Mutating a nanobody against single-stranded DNA-binding protein

Target, single-stranded DNA-binding protein (possibly one domain of it): MNEVIEAPSKAIAATPALAANSPMGMMLAAVQQGATLEQVEKMMDLQERWEKAEAKKAYDAAFANFKAEAVTIIKGRAVTDGPLKGKSYAELHDVVNAVTPALSKHGLSSSWKLTKDDKDWMEVTCYLRHVGGHEESVSMGGPPDTGGAKNAIQARASTKTYLERYTLKAITGLSEQGDDDDGRPPKAPKLITQVQLLRLQAVLSQCSPGAQKKFAAVWPDASQIPCDRVDAEIAALEGAAAKHKERMAAQAQE

Starting nanobody (VHH), numbered sequentially along the chain: QVQLQESGGGLVQAGGSLRLSCAASERISSLIAMGWFRQAPGREREFLAQILSVGGSTYYAESVKDRTTISRDNAKNTVYLEMNNLNADDTGIYFCAADEDYAPPGGEDWDYWGQGTQVTVSS

Structure prediction before any mutation:
């Protein structure tokens, strides 16, 4: 019983049929009608421009629908000790948890890239993308947070998380509940923000060694400065920095 | 070396007002900050107010903020402390302080101090 054994050859897969309204289907039809390569390239350029315009419209509609949900960021971490006792703030996960369900419902998603990671400067870019292909982005930068007892890795991680939080809030147009005042200031002070801390540290570095020592004795961890004292501290440090610069200039002219 | 001399202390009735002066041996425009402190009997020295030479920014202790004013007169080379609605708890020695570099707002680490002037509030 020696039946013919046919090894099934895997035939070359048939070319999938092109949809008549796809870019490749329209291009094939144009070539079959005698269009030149230059004419086909122009047709593809027009199609691409139209597709980008439609993607932008879809993004704008999705974003408008997302904003209509009136998402509120709930501050999930209470301050249990110190001068800000009884206050709360939002961590990165609070922001993400607040916006992600509403974004996803409308075909939107967010992500970050660390777009600069230099020794003295970091930049985070937040992207907001729609499934239709359009995206928007916002970037924010700053030096590593070297305040207090942070090591170099902790300083970079702190800055990265801060930049991620604020770029996401910026591109979604959301604020934390209680941050947009209704004309009434908060009863208890918040702590110095990361942006204020970076500004303060830059000014402090321009002060004399004696001024820096005095500051460190009062504020071993500058991230703990209450917000109602930040302006006074920066003003004092700015005055000290200006005076130090004047002294150094006078010394150089001797 | 900056020398500071307080004046204007003495006996004041409760509910009354206080105006202290502090004259400096050097131009107060060359000092970064000037401030006022007080020490009640048996208590630690307490910050009251400060004024910066650059920008004229002021900072006050919360406990006296609503009734206290610090000001400066560069022409007279003098810093003033005004305090209203005095009570017996305001009795103490009032000190002027100054710094040529950085004086922490609300802190006690200042380079120069006056000898103080006594203020006594009677009931």
């Amino acid at each position: 019983m020696n039946e013919v054994i046919e090894a099934p050859s895997k035939a070359i897969a048939a070319t999938p049929a092109l949809a008549a309204n796809s870019p490749m289907g329209m291009m094939l039809a144009a070539v079959q009608q005698g269009a030149t390569l230059e004419q086909v390239e122009k047709m593809m350029d027009l199609q691409e421009r139209w597709e980008k315009a439609e993607a932008k419209k879809a993004y704008d509609a999705a974003f408008a629908n997302f904003k209509a949900e009136a998402v509120t960021i709930i501050k999930g971490r209470a301050v249990t000790d110190g001068p800000l006792k009884g206050k709360s703030y939002a961590e990165l996960h609070d922001v993400v948890n607040a916006v992600t369900p509403a974004l996803s419902k409308h075909g939107l998603s967010s992500s970050w890239k660390l777009t600069k990671d230099d020794k003295d400067w970091m930049e985070v870019t937040c992207y907001l993308r729609h499934v239709g292909g359009h995206e928007e982005s916002v970037s924010m930068g700053g030096p590593p947070d070297t305040g207090g007892a942070k090591n170099a890795i902790q300083a970079r991680a702190s800055t990265k998380t801060y930049l991620e939080r604020y770029t996401l809030k910026a591109i979604t147009g959301l604020s934390e509940q209680g941050d947009d005042d209704d004309g009434r200031p908060p009863k208890a002070p918040k702590l110095i923000t990361q942006v204020q801390l970076l500004r303060l540290q830059a000014v402090l570095s321009q002060c004399s060694p004696g001024a820096q020592k005095k500051f460190a004795a009062v504020w071993p961890d500058a991230s703990q400065i209450p917000c109602d004292r930040v302006d006074a501290e920066i003003a004092a440090l700015e005055g000290a920095a200006a005076k130090h610069k004047e002294r150094m200039a006078a010394q150089a002219q001797e | 070396q900056v020398q500071l001399q307080e004046s204007g202390g003495g006996l004041v009735q409760a509910g009354g007002s206080l105006r202290l002066s502090c004259a400096a041996s050097e131009r107060i425009s060359s000092l970064i900050a000037m401030g006022w402190f007080r020490q009640a009997p048996g208590r630690e020295r307490e910050f009251l107010a400060q004024i910066l030479s650059v920008g004229g920014s002021t900072y006050y202790a919360e406990s006296v903020k609503d009734r206290t004013t610090i000001s400066r007169d560069n022409a007279k080379n003098t810093v003033y402390l005004e305090m209203n609605n005095l009570n017996a708890d305001d009795t103490g020695i009032y000190f002027c302080a100054a710094d040529e570099d950085y004086a922490p707002p609300g802190g006690e680490d200042w380079d120069y101090w006056g000898q103080g002037t006594q203020v006594t509030v009677s009931s």

All structures and binding effects described here came from computation, and none was measured.

1. Y102F, in CDR3, reduced predicted binding. The tyrosine had lain against A211, K214, F215, A236 and L237 on the target's helices and formed a hydrogen bond with the target's E233. Phenylalanine kept that packing and the backbone hydrogen bond to K214, and even reached A240, but it had no hydroxyl to offer E233. This suggested that the site rewarded a polar tip as well as a ring.

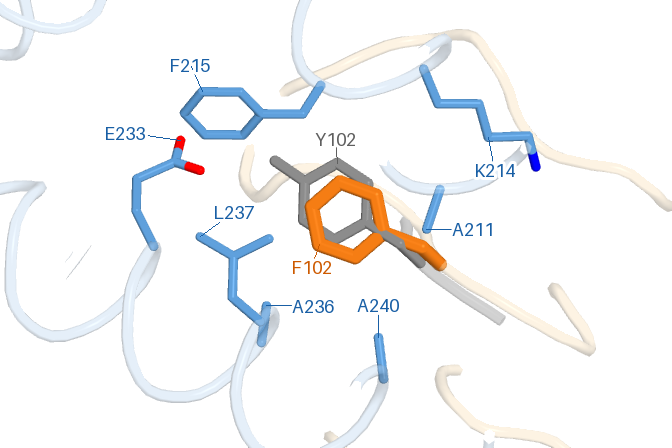
Y102F among target residues A211, K214, F215, E233, A236, L237 and A240, with the old side chain gray, the new one orange and the target's residues blue. In every panel, a dashed line is a polar contact in that particular model; the text counts only contacts that most of the models share.

2. With P104G, also in CDR3, the nanobody was predicted to bind more weakly. Proline had rested on the target's V218, which glycine only grazed. The neighboring P105 also came away from the target's A232 and A236, and the nanobody's D109 lost its backbone hydrogen bond to K214. Having no side chain here probably left the loop less well supported against the target.

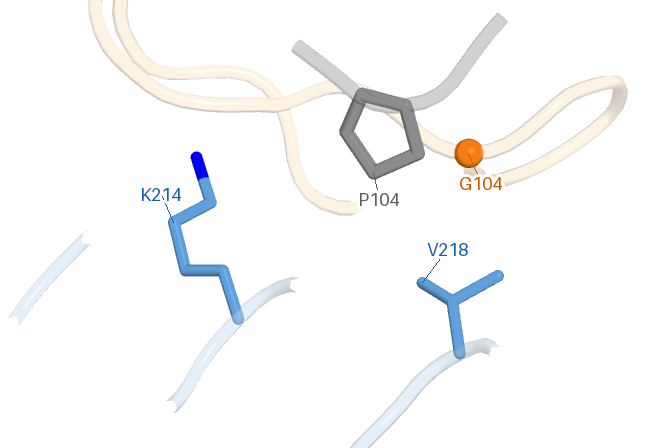
P104G with the target's K214 and V218.

3. The CDR1 mutation I32Y improved predicted binding. Isoleucine had contacted the target's G239 and K243, whereas tyrosine covered G239 and A240 and hydrogen-bonded to the backbone of A236. Glycine and alanine leave a helix surface open, which plausibly let a flat ring lie close and its hydroxyl reach the main chain. The nanobody's S53 and the backbone of L31 also gained hydrogen bonds to the target's K243, although L52 left A235 and A236, and D111 lost its salt bridge with K214. This variant became the parent sequence.

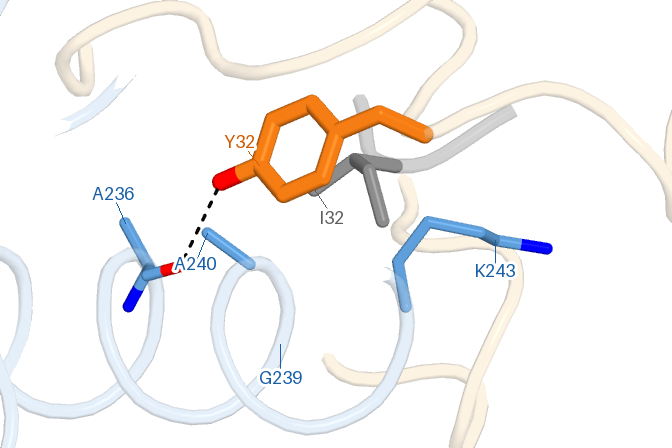
I32Y with the target's A236, G239, A240 and K243.

4. S29M, in CDR1, scored below the parent sequence in predicted binding. Serine had made a backbone hydrogen bond to the target's K243, while methionine found no lasting contact. The nanobody's S30 lost its backbone bond to R247, and Y32 lost its hold on A236 and G239. New packing by L52 and V54 in CDR2 evidently did not compensate. Since methionine has the same backbone groups as serine, the likely cause was that its bulk shifted the loop.

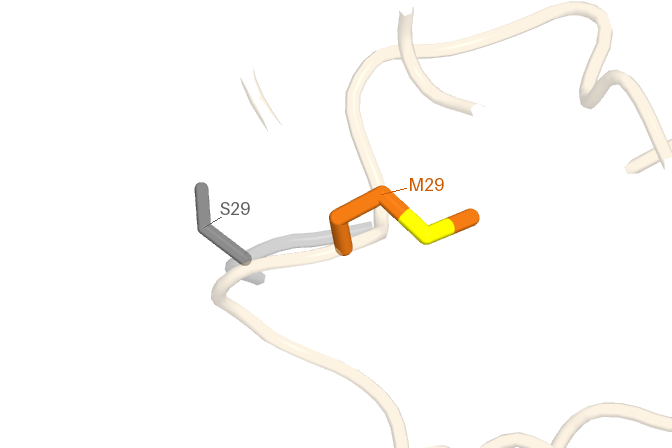
S29M, with the old binder superimposed on the new pose and no target residue near enough to be drawn.

5. Predicted affinity was higher with P104S in CDR3. Serine preserved proline's contact with the target's V218 and added hydrogen bonds to R229 and E233, which suited a small hydroxyl able both to donate and to accept. Nearby, the nanobody's D101 traded hydrogen bonds to S208 and the A211 backbone for packing against the target's G210, A211 and K214, and L31 let go of K243. Read alongside P104G, this suggested that proline's rigidity was dispensable if the replacement made useful contacts of its own. The mutation was carried forward, making I32Y/P104S the parent sequence.

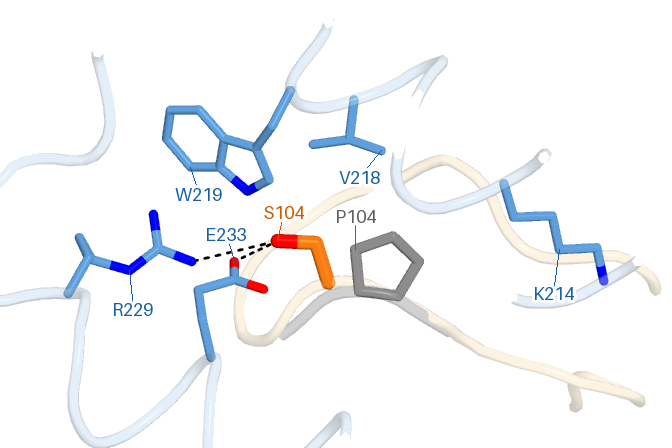
P104S with the target's K214, V218, W219, R229 and E233.

6. D99N, in CDR3, left predicted binding essentially unchanged. Aspartate had formed a salt bridge with the target's K214, and the neutral asparagine made no persistent contact. The nanobody's D101 also lost some packing and its salt bridge with R247, but new hydrogen bonds joined its L31, Y59 and D101 to the target's K243, R229 and S208, respectively. These may have offset the losses, and the charge at position 99 appeared to be optional. The parent sequence was retained.

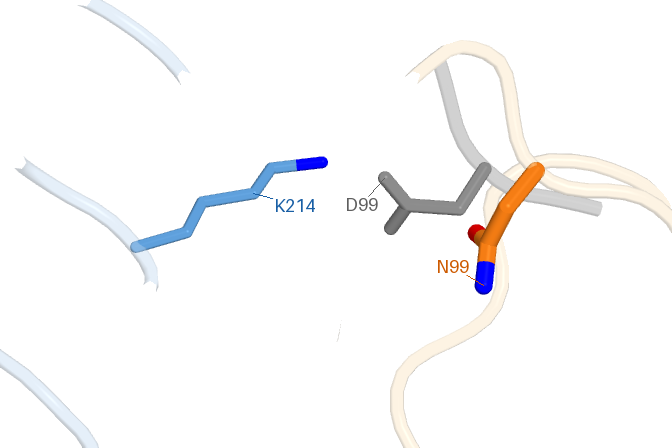
D99N with the target's K214.

7. Y102M, in CDR3, made the nanobody a far poorer predicted binder. In the parent sequence, tyrosine sat against the target's A211, K214, F215 and L237 and hydrogen-bonded to E233. With methionine no reliable binding pose emerged, so its contacts could not be read. A flexible hydrophobic chain offers neither the broad ring nor the hydroxyl, and the milder penalty for Y102F suggested that both contributed.

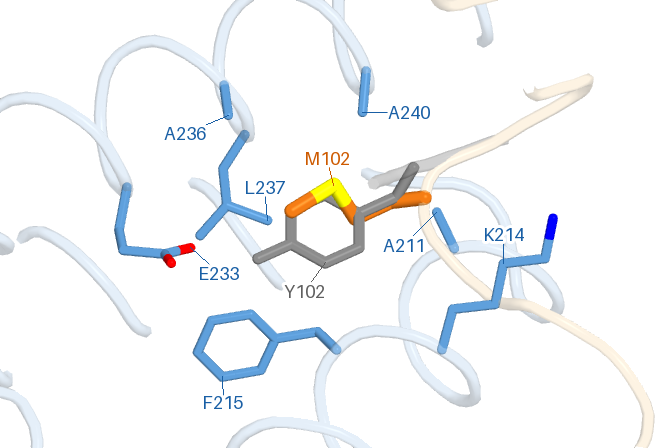
Y102M, with the variant overlaid on the earlier design's pose, among target residues A211, K214, F215, E233, A236, L237 and A240.

8. Predicted binding fell sharply with E100T in CDR3. Glutamate had held the target's R247 through both a salt bridge and a backbone hydrogen bond, and the threonine variant could not be placed on the target with confidence. Threonine is short, uncharged and branched close to the backbone, so it may have both removed the attraction to arginine and changed the loop's shape. This variant could not separate those effects.

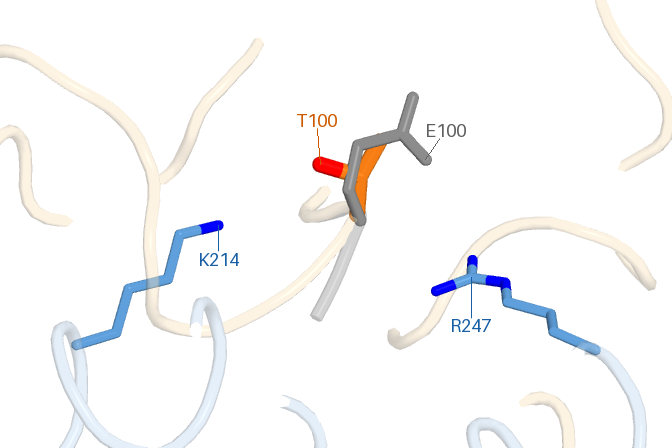
E100T, with the variant overlaid on the earlier design's pose, beside the target's K214 and R247.

9. L31D, in CDR1, was predicted to bind much more weakly. Leucine had only brushed the target's K243 and R247. Aspartate gained a salt bridge and a backbone hydrogen bond with K243, but it also brought a negative charge close to the target's E246. Meanwhile, the nanobody's S29, S30 and Y32 lost their hydrogen bonds to K243, R247 and A236, respectively, while L52 and V54 gained packing, much as with S29M. Repulsion and a displaced CDR1 probably outweighed the new ion pair.

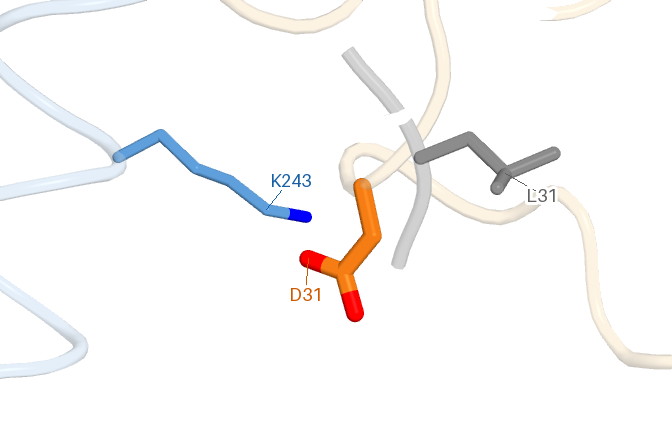
L31D beside the target's K243, with the old binder superimposed on the new pose.

10. With D111N in CDR3, predicted affinity was much lower. The aspartate, salt-bridged to the target's K214 in this parent sequence, gave way to an asparagine that scarcely reached the lysine. The nanobody's D101 also stopped packing against K214, and gains by Y102 at A236 and by D109 at K214 did not make up for it. Because the two side chains are nearly the same size, the lost charge was the likeliest cause. The same exchange had been tolerated at position 99, so the acids around this lysine were apparently not equally important.

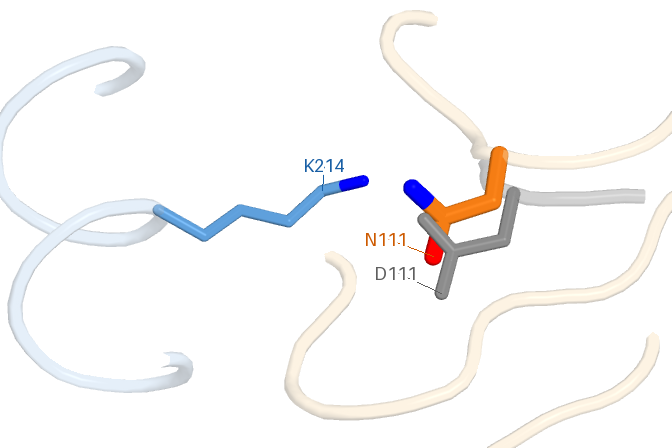
D111N with the target's K214.

11. D111E, at the same CDR3 position, scored about level with the parent sequence in predicted binding. Glutamate preserved the salt bridge with the target's K214 and added some packing against it, for no clear benefit. Together with D111N, this implied that a negative charge mattered more here than exact side-chain length. The parent sequence kept its aspartate.

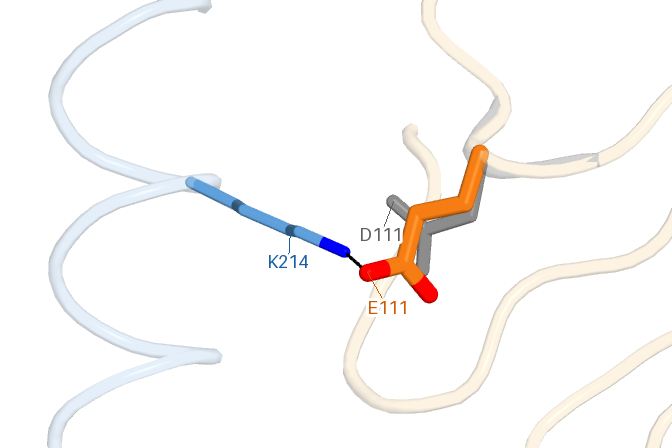
D111E beside the target's K214, with the old binder superimposed on the new pose.

12. The CDR2 mutation V54R gave a poorer predicted binder. Valine had nestled against the target's A242 and K243. Arginine kept A242 and formed a salt bridge with E246, but no longer packed against K243. The nanobody's S53 lost its hydrogen bond to that lysine and D101 left G210 and K214, although Y102 gained contact with A236 and A240. A long, positive side chain may have been an awkward neighbor for K243, and an exposed salt bridge often gains little over contact with water.

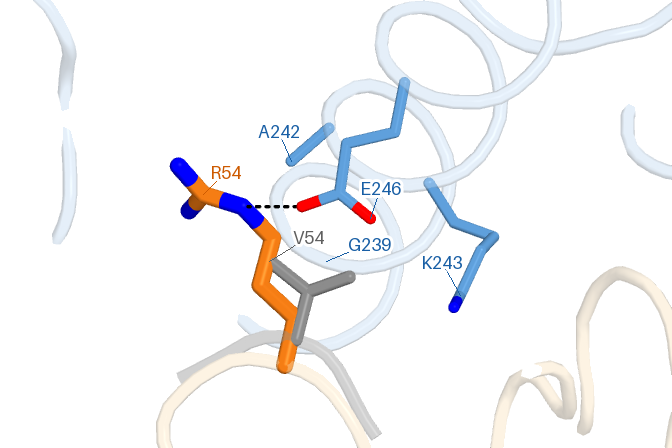
V54R with the target's G239, A242, K243 and E246.

13. Y32Q, in CDR1, lowered predicted affinity. Glutamine touched the target's G239 and K243, as the original isoleucine had, and lacked tyrosine's contact with A240 and hydrogen bond to the A236 backbone. The nanobody's S53 also lost its bond to K243 and E100 its salt bridge with R247, while L52 and V54 gained packing. Polarity alone therefore seemed insufficient, and tyrosine's advantage probably came from a rigid ring that both covered the helix and positioned the hydroxyl.

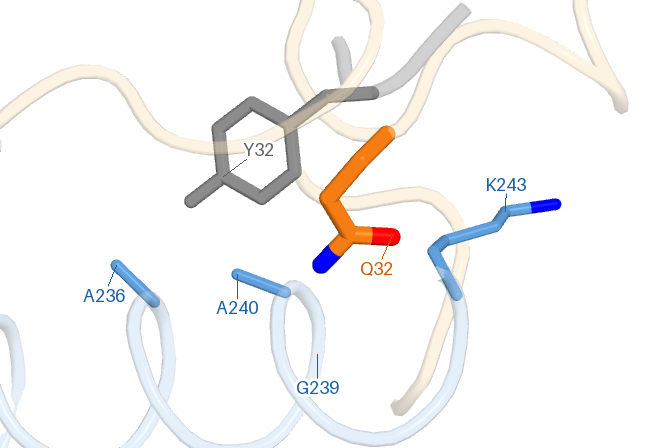
Y32Q with the target's A236, G239, A240 and K243.

14. D99Y, in CDR3, greatly reduced predicted binding. Aspartate had paired with the target's K214, but the tyrosine variant yielded no trustworthy pose from which to read new contacts. Since D99N had given up the same salt bridge without a net penalty, charge loss alone was an unlikely explanation. More plausibly, the large ring crowded the site or disturbed CDR3.

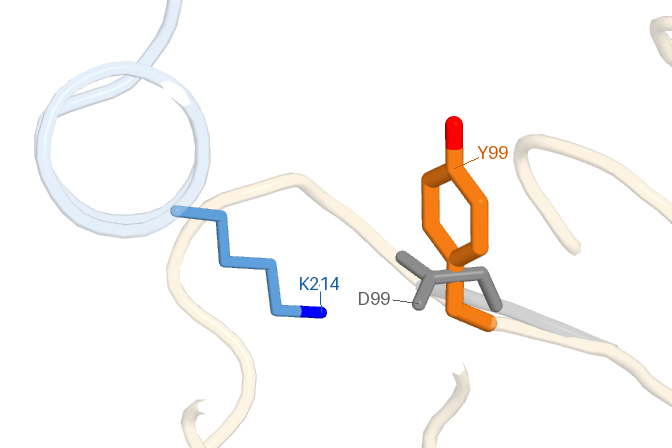
D99Y, with the variant overlaid on the earlier design's pose, beside the target's K214.

The best design overall was I32Y/P104S, which had a confidently modelled interface and was predicted to bind much more tightly than the starting nanobody.

Final sequence: QVQLQESGGGLVQAGGSLRLSCAASERISSLYAMGWFRQAPGREREFLAQILSVGGSTYYAESVKDRTTISRDNAKNTVYLEMNNLNADDTGIYFCAADEDYASPGGEDWDYWGQGTQVTVSS

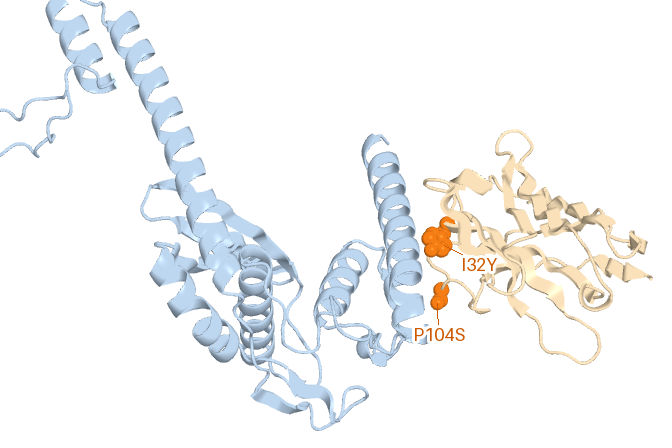
The whole final complex, with the target pale blue, the binder pale orange and the side chains changed by I32Y/P104S shown as orange spheres.

For this target, the predictions favored tyrosines at nanobody positions 32 and 102, each combining a ring against the helical surface with a hydrogen bond, to the target's A236 backbone and E233, respectively. At position 104 they favored a small polar serine that could touch the target's V218 while bonding to R229 and E233. They also favored keeping glutamate at 100, facing the target's R247, and either acid at 111, facing K214, while position 99 accepted aspartate or asparagine. Around the target's K243, the original S29, L31 and V54 did better than the replacements tried. The changes to avoid were removing the ring or hydroxyl at 102, the ring at 32, the side chain at 104 or the charge at 100 or 111, adding bulk at 29 or 99, and introducing a salt bridge at 31 or 54 at the expense of neighboring hydrogen bonds.